# Side-chain swaps in an antibody Fv against a ribosome hibernation factor

A protein surface rich in arginine and lysine poses an awkward problem for a binder. These side chains are flexible, their stems are greasy, and their charged tips are costly to take out of water. The target here, the ribosome hibernation promoting factor from Streptomyces, carries such a stretch near the end of the sequence studied.

Target: MDYTLDGENVEITDALRAWVGEKLDTLNAGLATDTLSAQVTLKAEGSEHHALGILWVDGVELSAVPAVGPDVHVAVNRLVDKLSAQLRRHTQRMYGRPK

Starting Fv: VH: EVQLVESGGGLVQPGGSLRLSCAASGFTFSNHDMNWVRQAPGKGLEWVGEILVKLYKYTTHYAESVKGRFTISRDDSKNSLYLQMNSLKTEDTAVYYCARTAGDYKDKTEGEGGMDPWGQGTTVTVSS VL: DIVMTQTPLSLSVTPGQPASISCKSSQSLEDLYGIDLLNWVLQKPGQSPQRLIYEASKRASGVPDRFSGSGSGTDFTLKISRVEAEDVGVYYCMQDKSQLTFGQGTKLEIK

Backbone model:
């Protein structure tokens, strides 16, 4: 999927970018959408690592989702879990409640 | 304190109309889908319908029993939910509750699923 | 519509004893992500309904841990490990996978 990844006080290495991309790609699994894209911002702040994600689904921008962890990998994993729940709810709302 | 307060219930003849209101306080009303649920005297709970948030264009869904007769609307600036009931029938006699869909669209730390809280209800009686 | 069937419809329990309520759905309540969209609601005498359990087994905030939900697919159970006087009321299962439907309710009374 298409995504952007930016960091504040976090070095975005090729390895980190590849790992984040792999985690974001799990959001496409089992979903029929025209487009799915993401913007992810990572920030280290003291002992906390913050991740902020924004999804666009079929041209609709969803609300920004924050996550926090003791390291960047935990923060991203938590973000992806929350984005997955957000996408599930969005899909349910857009395609209605099946009768 | 999160609260929902229904009003506008009363006695109406079959074929008549009535408008219910639900005033919300203590939470960000615009971030939640909202529901109407009713309970006929001595009976169980029956979902009437829902209205989604602005992101989903305030889309409404209705139970088959009320479709075409009832209209749900909301005014996010007034923290208010409404139920317009037209062509009322005796079987519409019930206590009507407004209920908030659990889960704030912006605060993803809340548990999602079901309805919480529920209002105290307002009584509608459809009788000749 | 998904039909929700509760058993028993009435239950009389001695304080301190367990209680169990069954809910069966006419269709699987599992969504595409493997989550069972089954809820339990309590209406105490003279009160509005209140959420007890969501996603089949998750307790709502403030709900005592003597309440537990279990089951999957089409078969679900609410258990109260030790019934207290404050637990009297009508218990409804409810699905929110499609247009919301409730079970008939199970009235819990103290013997």
């Amino acid at each position: 999927m298409d995504y952007t990844l930016d960091g504040e006080n976090v070095e975005i290495t090729d390895a980190l970018r590849a790992w984040v991309g792999e985690k974001l790609d799990t959001l496409n699994a089992g979903l029929a959408t025209d487009t799915l894209s993401a913007q992810v911002t990572l920030k280290a702040e003291g002992s906390e690592h913050h991740a902020l994600g924004i999804l666009w689904v079929d041209g609709v921008e969803l609300s920004a989702v924050p996550a926090v962890g003791p390291d960047v990998h935990v923060a991203v994993n938590r973000l992806v879990d929350k984005l997955s729940a957000q996408l599930r709810r969005h899909t349910q709302r857009m395609y209605g409640r099946p009768k | 304190e999160v609260q929902l307060v229904e009003s506008g219930g009363g006695l109406v003849q079959p074929g008549g109309s009535l408008r219910l209101s639900c005033a919300a306080s203590g939470f960000t009303f615009s971030n939640h889908d909202m529901n109407w649920v009713r309970q006929a005297p001595g009976k169980g709970l029956e979902w009437v319908g829902e209205i989604l948030v602005k992101l989903y264009k305030y889309t409404t869904h209705y139970a088959e029993s009320v479709k075409g007769r009832f209209t749900i609307s909301r005014d996010d600036s007034k923290n208010s939910l409404y139920l317009q009931m037209n062509s009322l029938k005796t079987e519409d006699t019930a206590v009507y509750y407004c209920a908030r869909t659990a889960g704030d669209y912006k605060d993803k730390t809340e548990g999602e699923g079901g309805m919480d809280p529920w209002g105290q209800g307002t009584t509608v009686t459809v009788s000749s | 519509d998904i039909v929700m069937t509760q058993t028993p419809l009435s239950l009389s329990v001695t304080p301190g004893q367990p209680a169990s309520i069954s809910c069966k759905s006419s269709q699987s309540l599992e969504d595409l992500y493997g989550i069972d969209l089954l809820n339990w609601v309590l209406q105490k005498p003279g009160q509005s309904p209140q959420r007890l359990i969501y996603e089949a087994s998750k307790r709502a905030s403030g709900v005592p841990d003597r309440f537990s939900g279990s089951g999957s697919g089409t078969d679900f159970t609410l258990k109260i490990s030790r019934v207290e006087a404050e637990d009297v009321g009508v218990y409804y299962c409810m699905q929110d996978k499609s247009q919301l439907t409730f079970g008939q309710g199970t009235k819990l009374e103290i013997k």

All structures and binding outcomes below were predicted, with no measurements behind them. Each round compared a variant with the template, the best design up to that point. Binder residues are marked VH or VL, and unmarked residues belong to the target. Numbering runs sequentially along each chain.

## Round 1

VL Y33E, in CDR-L1, weakened the modelled interaction. The swap exchanged an aromatic ring for a carboxylate, but neither the starting Fv nor the variant could be placed reliably on the target, so contacts offered no explanation.

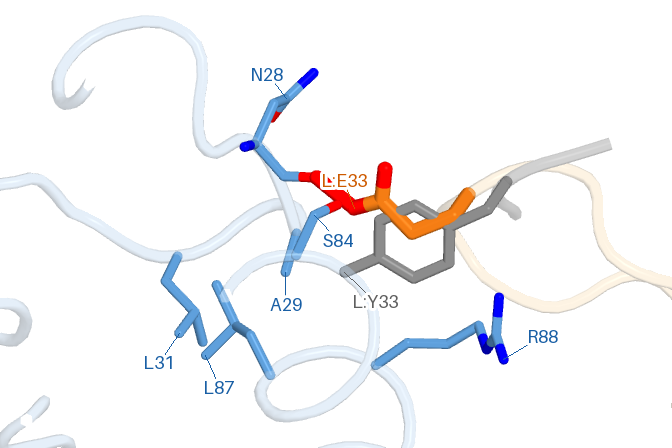
VL Y33E, with the old side chain in gray, the new one in orange, and target N28, A29, L31, S84, L87 and R88 in blue. Throughout, dashed lines are the polar contacts of just the one model drawn; some don't hold up in repeat predictions, and the text doesn't count them.

## Round 2

VH Y56N + VL Q99D was expected to reduce affinity. CDR-H2 lost a ring and CDR-L3 gained a negative charge. The binding geometry stayed uncertain, and the effects of the swaps could not be separated.

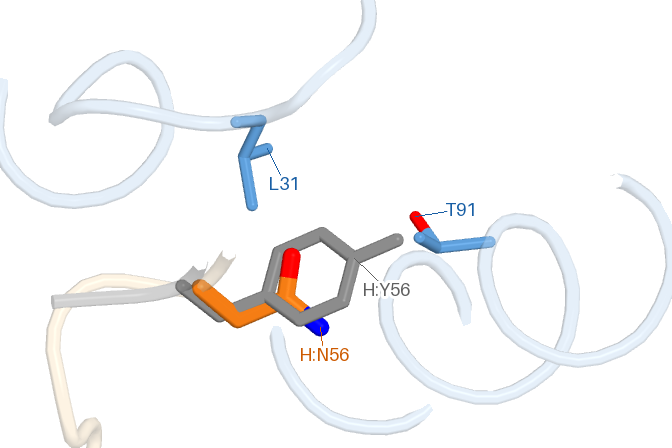
VH Y56N near target L31 and T91, with the old binder laid onto the new pose.

## Round 3

VL L37Q left the modelled interaction about the same. Neither leucine nor a polar amide at this CDR-L1 position gave a dependable pose, and the starting Fv remained the template.

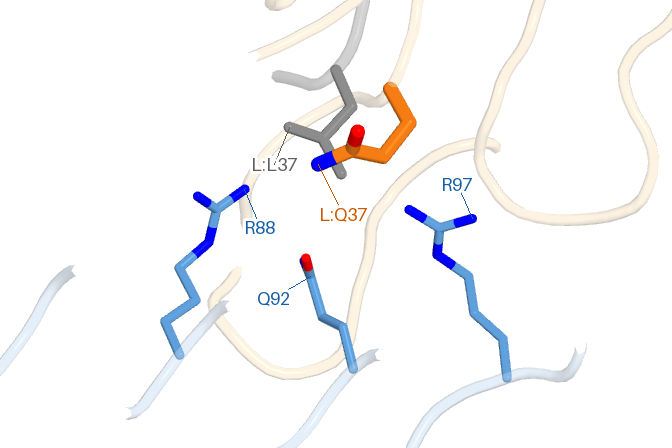
VL L37Q beside target R88, Q92 and R97.

## Round 4

With VL K97H, in CDR-L3, the modelled interaction grew stronger. The Fv now took up a defined pose, although the histidine only grazed G96, too little to explain the gain. Removing a positive charge near a basic surface may have mattered more. This variant became the template.

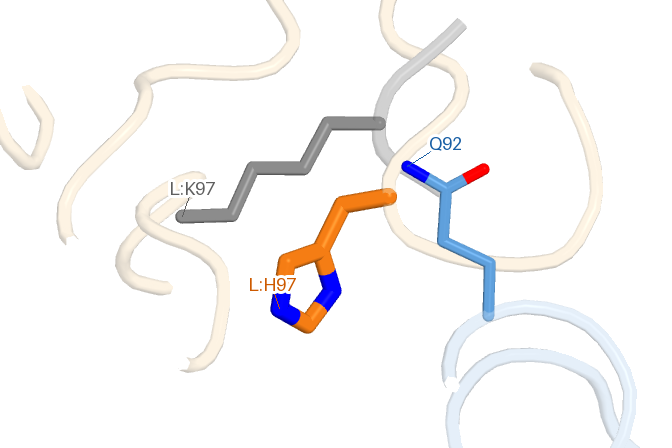
VL K97H shown with target Q92.

## Round 5

VH D107E + VL L100Y lowered the predicted affinity. In CDR-H3, VH D107 had rested against V65, formed a salt bridge with K82 and made backbone hydrogen bonds to Q86 and R89. The longer glutamate kept only the V65 contact. In CDR-L3, the tyrosine added packing and a hydrogen bond with R97, which the leucine had scarcely reached, but this apparently did not offset the losses.

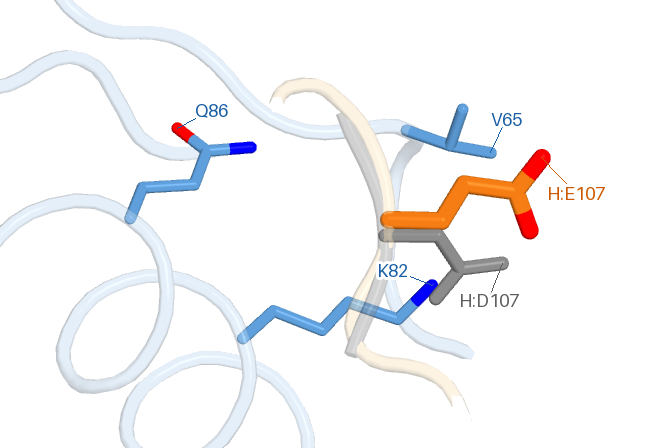
VH D107E among target V65, K82 and Q86.

## Round 6

VL Y33E, repeated on the new template, made the modelled interaction far weaker. The tyrosine had lain against R88, whereas the variant had no reliable pose. Although glutamate can pair with arginine, the result suggested that a broad ring suited this position better than an opposite charge.

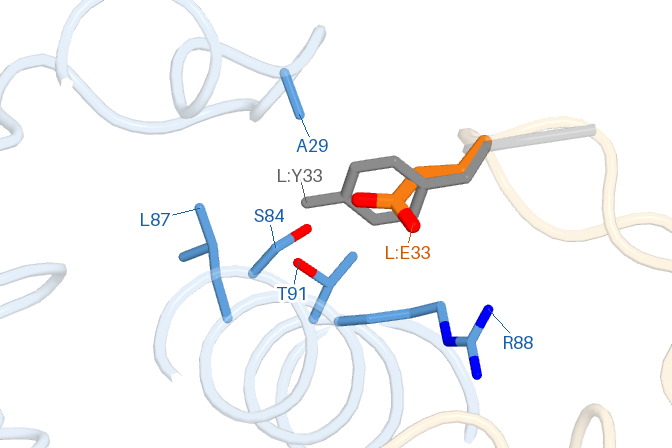
VL Y33E near target A29, S84, L87, R88 and T91, with the variant laid onto the earlier design's pose.

## Round 7

VH Y56F was expected to reduce affinity sharply. The tyrosine had hydrogen-bonded to H90 while leaning on H90 and R93, and without it the Fv could no longer be placed with confidence. Since phenylalanine lacks only the hydroxyl, that group was probably an important anchor.

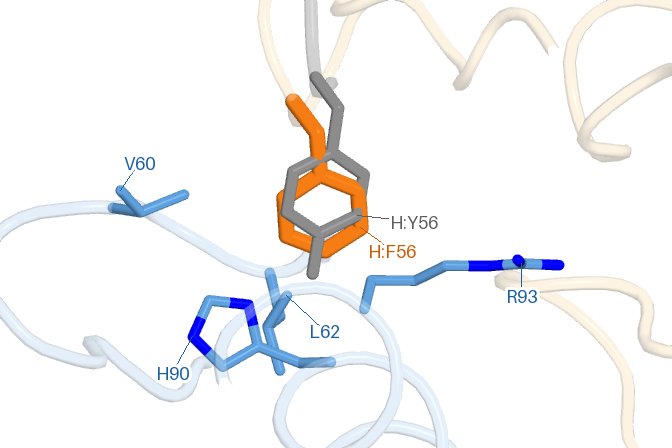
VH Y56F with target V60, L62, H90 and R93.

## Round 8

VH G103F + VL D31E strengthened the modelled interaction, and both swaps entered the template. Where glycine had hardly met R89, the new CDR-H3 ring covered A85, Q86 and R89 on the target helix. VL residue 31, in CDR-L1, only brushed R88 and Q92 before and after.

Nearby, R89 traded a salt bridge with VH E112 for one with VH D33, a backbone hydrogen bond from VH D104 moved from R89 to Q86, and VL E55 lost its pairing with R88. The added packing was a plausible cause of the gain, though this round did not isolate it.

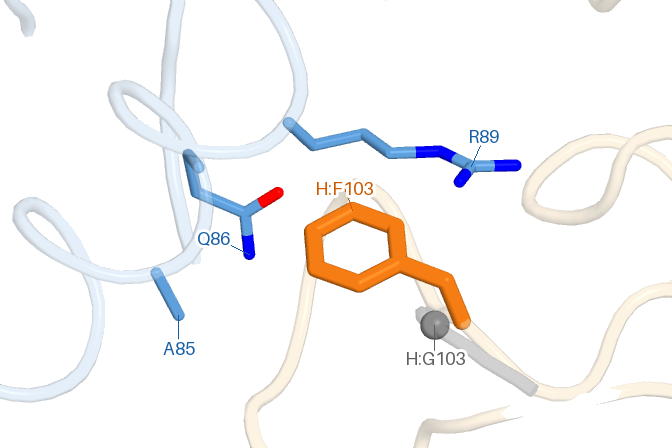
VH G103F against target A85, Q86 and R89.

## Round 9

The CDR-H3 pair VH T101D + VH K108P was expected to enhance affinity, and was carried forward. The threonine had made little contact with R89, while the aspartate formed salt bridges with R89 and R93. The lysine had lain against D81 and K82 and paired with D81; proline gave up that pairing and settled against A64, K82 and Q86, perhaps also stiffening the loop. VH E50 lost its bridge to R93 and, along with VH H61, came to rest on R97.

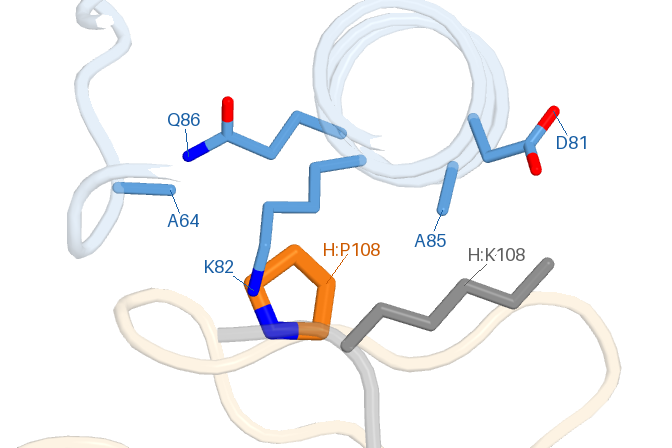
VH K108P with target A64, D81, K82, A85 and Q86.

## Round 10

After VH F103H + VH Y105R, the modelled interaction was much weaker. Histidine retained R89 but lost A85. VH Y105, also in CDR-H3, had both packed against and hydrogen-bonded to R89. Arginine preserved its backbone bond to Q86 but put a positive charge close to R89 and R93, and the VH D33 bridge to R89 disappeared. Repulsion and poorer packing may both have contributed.

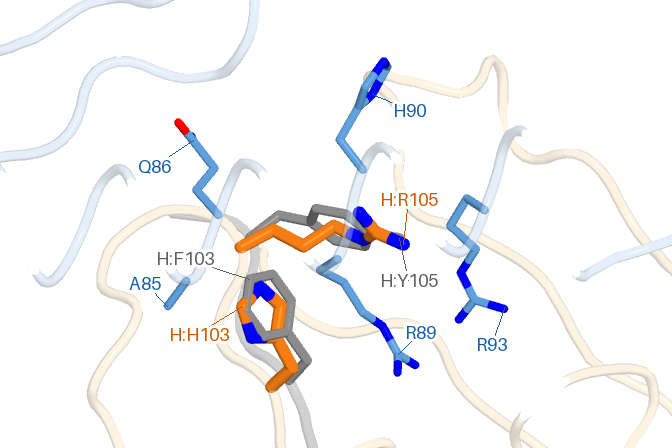
VH Y105R + VH F103H facing target A85, Q86, R89, H90 and R93.

## Round 11

Predicted affinity fell with VH Y105Q + VH E110W. Glutamine lost the tyrosine's hold on R89 and its backbone bond to Q86, merely skimming S63, V65 and Q86. Further along CDR-H3, tryptophan removed a like charge near D81 and lay across S84, A85 and R88. Those changes looked favorable, which made the missing tyrosine the likelier cause, although neither swap was tested alone.

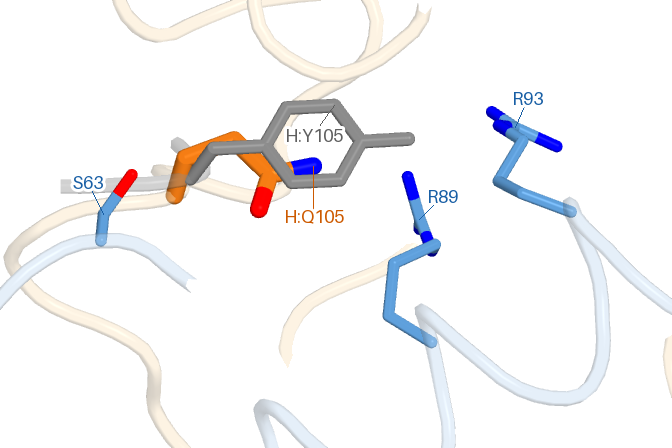
VH Y105Q near target S63, R89 and R93.

## Round 12

VH P108D gave a weaker modelled interaction. Proline had fitted against A64, K82 and Q86, whereas aspartate made only glancing contact with K82, A85 and Q86 and formed no salt bridge. VL D96 also lost a backbone hydrogen bond to Q92. Close packing seemed more useful here than an acid near a lysine.

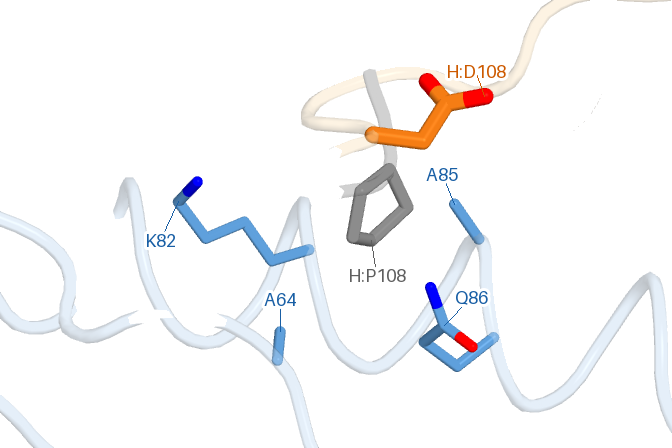
VH P108D beside target A64, K82, A85 and Q86.

## Round 13

VH Y56P was expected to reduce affinity. The tyrosine had spanned V60, H90 and M94 and hydrogen-bonded to H90, but proline reached only V60. VH K106 also lost its hydrogen bonds to S63 and V65, suggesting that the disturbance spread from CDR-H2 to CDR-H3.

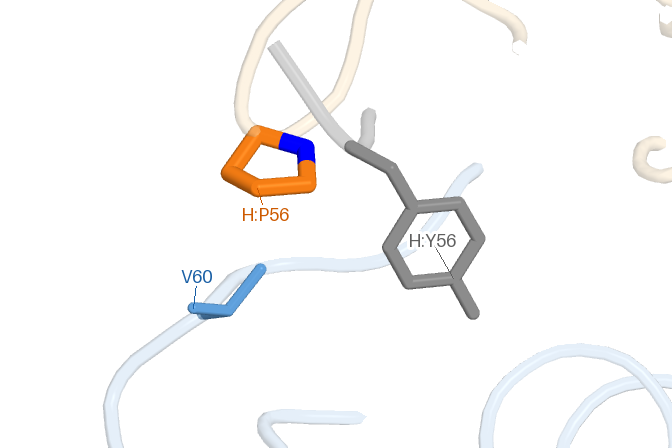
VH Y56P at target V60, with the old binder laid onto the new pose.

## Round 14

VH F103E greatly weakened the modelled interaction. The glutamate formed salt bridges with R88 and R89 and still lay against R89, but the ring's contact with A85 was gone. Elsewhere, VH E50 lost R97 and VH L55 lost V60. The new ion pairs probably could not repay the lost packing and the cost of stripping water from a carboxylate.

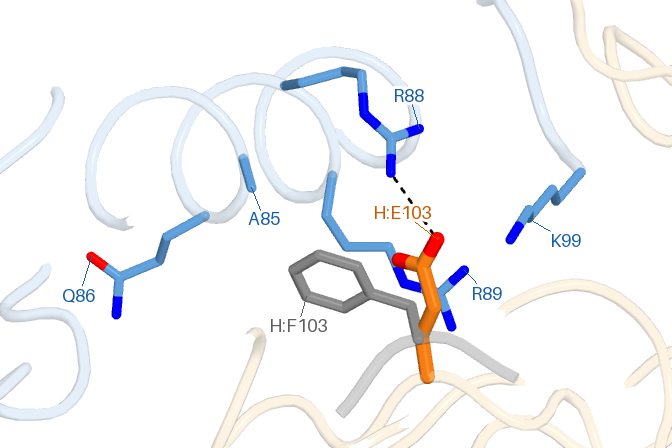
VH F103E with target A85, Q86, R88, R89 and K99.

## Round 15

With VH D101Q + VL L32A, expected affinity declined. Glutamine still touched R89 but could not reproduce the aspartate's salt bridges to R89 and R93, although VH E50 picked up R93. In CDR-L1, alanine fell almost out of reach of T91, which the leucine had pressed against. Either loss could have contributed.

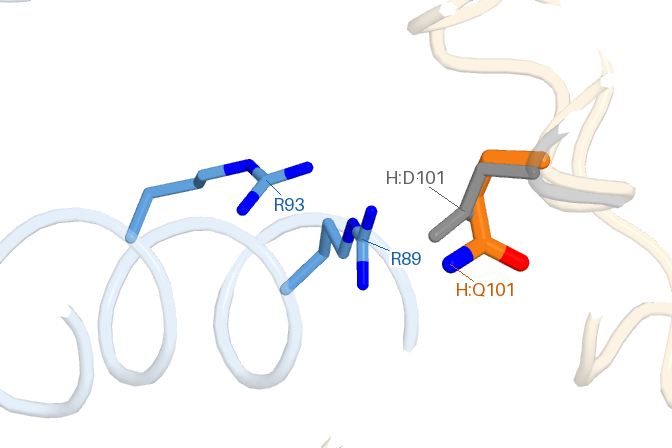
VH D101Q next to target R89 and R93.

## Round 16

VL Q99L made the modelled interaction stronger and joined the template. Glutamine had contacted P98 alone, while leucine lay against both R97 and P98. A nonpolar side chain plausibly suited the proline ring and the arginine stem. In the same loop, VL S98 gained a hydrogen bond to the G96 backbone as VL D96 lost its backbone bond to Q92.

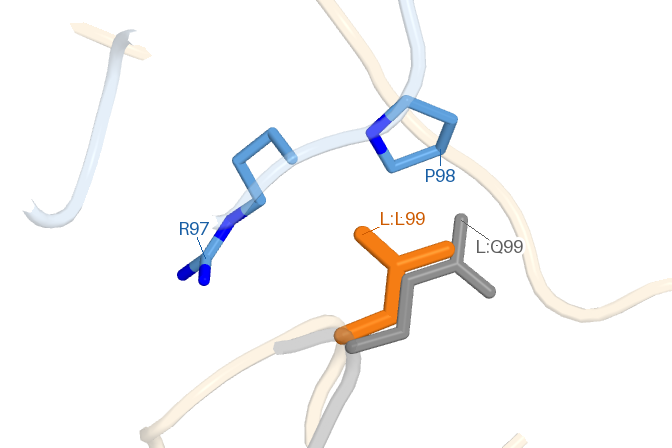
VL Q99L against target R97 and P98.

## Round 17

The reversal VL E31D left predicted affinity essentially unchanged. Aspartate made a salt bridge with R88 and a hydrogen bond to Q92, residues that glutamate had only brushed, yet these contacts brought no evident benefit. The template kept VL E31. This indifference suggested that VH G103F had supplied most of the gain in round 8.

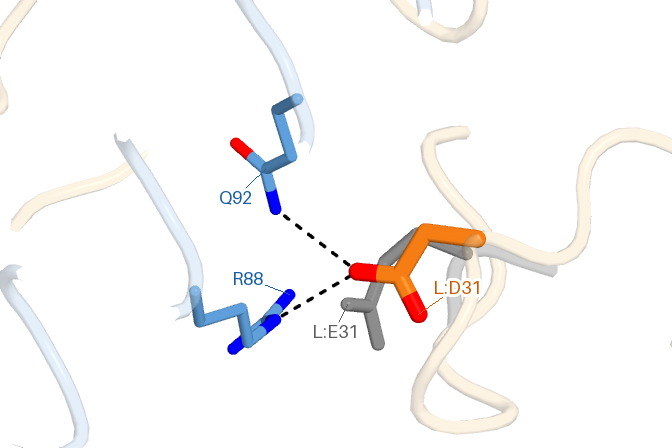
VL E31D beside target R88 and Q92.

## Round 18

On its own, VH D101Q weakened the modelled interaction. The salt bridges to R89 and R93 again gave way to simple contact with R89. VH Y105 moved its hydrogen bond from R89 to R93, and VL D96 lost its bridge to R93. Together with round 9, this supported a preference for negative charge at VH position 101.

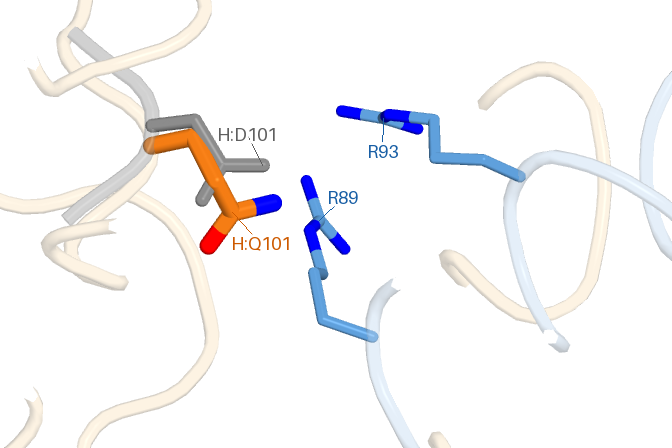
VH D101Q shown with target R89 and R93.

## The final template

The best design was the round 16 variant, which carried VH T101D + VH G103F + VH K108P + VL D31E + VL K97H + VL Q99L. Its modelled interaction was far stronger than that of the starting Fv, and its interface was predicted with confidence.

Final Fv: VH: EVQLVESGGGLVQPGGSLRLSCAASGFTFSNHDMNWVRQAPGKGLEWVGEILVKLYKYTTHYAESVKGRFTISRDDSKNSLYLQMNSLKTEDTAVYYCARDAFDYKDPTEGEGGMDPWGQGTTVTVSS VL: DIVMTQTPLSLSVTPGQPASISCKSSQSLEELYGIDLLNWVLQKPGQSPQRLIYEASKRASGVPDRFSGSGSGTDFTLKISRVEAEDVGVYYCMQDHSLLTFGQGTKLEIK

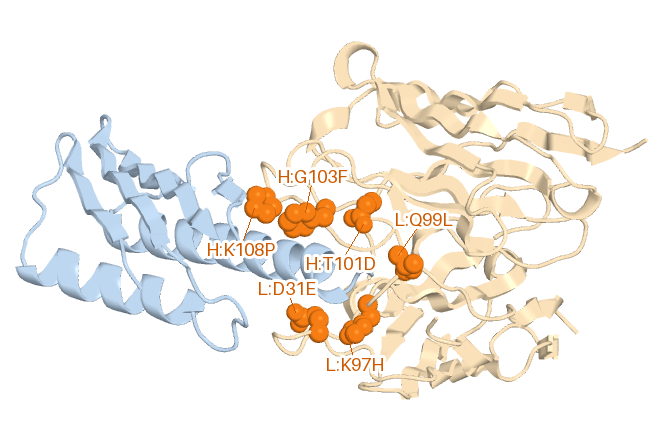
The whole final complex, with the target in pale blue, the binder in pale orange and the side chains that differ from the start as orange spheres.

## What the predictions favored

The predictions favored a binder that met the basic helix with both acids and rings, each in its own place. CDR-H3 carried much of the interface. Aspartate at VH 101 paired with R89 and R93, as did VH D33, and aspartate at VH 107 paired with K82. Phenylalanine at VH 103, tyrosine at VH 105 and proline at VH 108 supplied packing around them. Outside that loop, the models preferred tyrosine at VH 56 for its hydrogen bond to H90, tyrosine at VL 33 against R88, leucine at VL 99 against R97 and P98, and histidine over lysine at VL 97. VL 31 accepted either acid.

The predictions disfavored removing the VH Y56 hydroxyl or neutralizing VH D101. On the evidence of paired swaps only, they also disfavored lengthening VH D107 or putting arginine or glutamine at VH 105. Above all, a positive surface did not reward acids everywhere: replacing the packing residues VH F103, VH P108 or VL Y33 with a carboxylate was expected to reduce affinity, even where new salt bridges formed.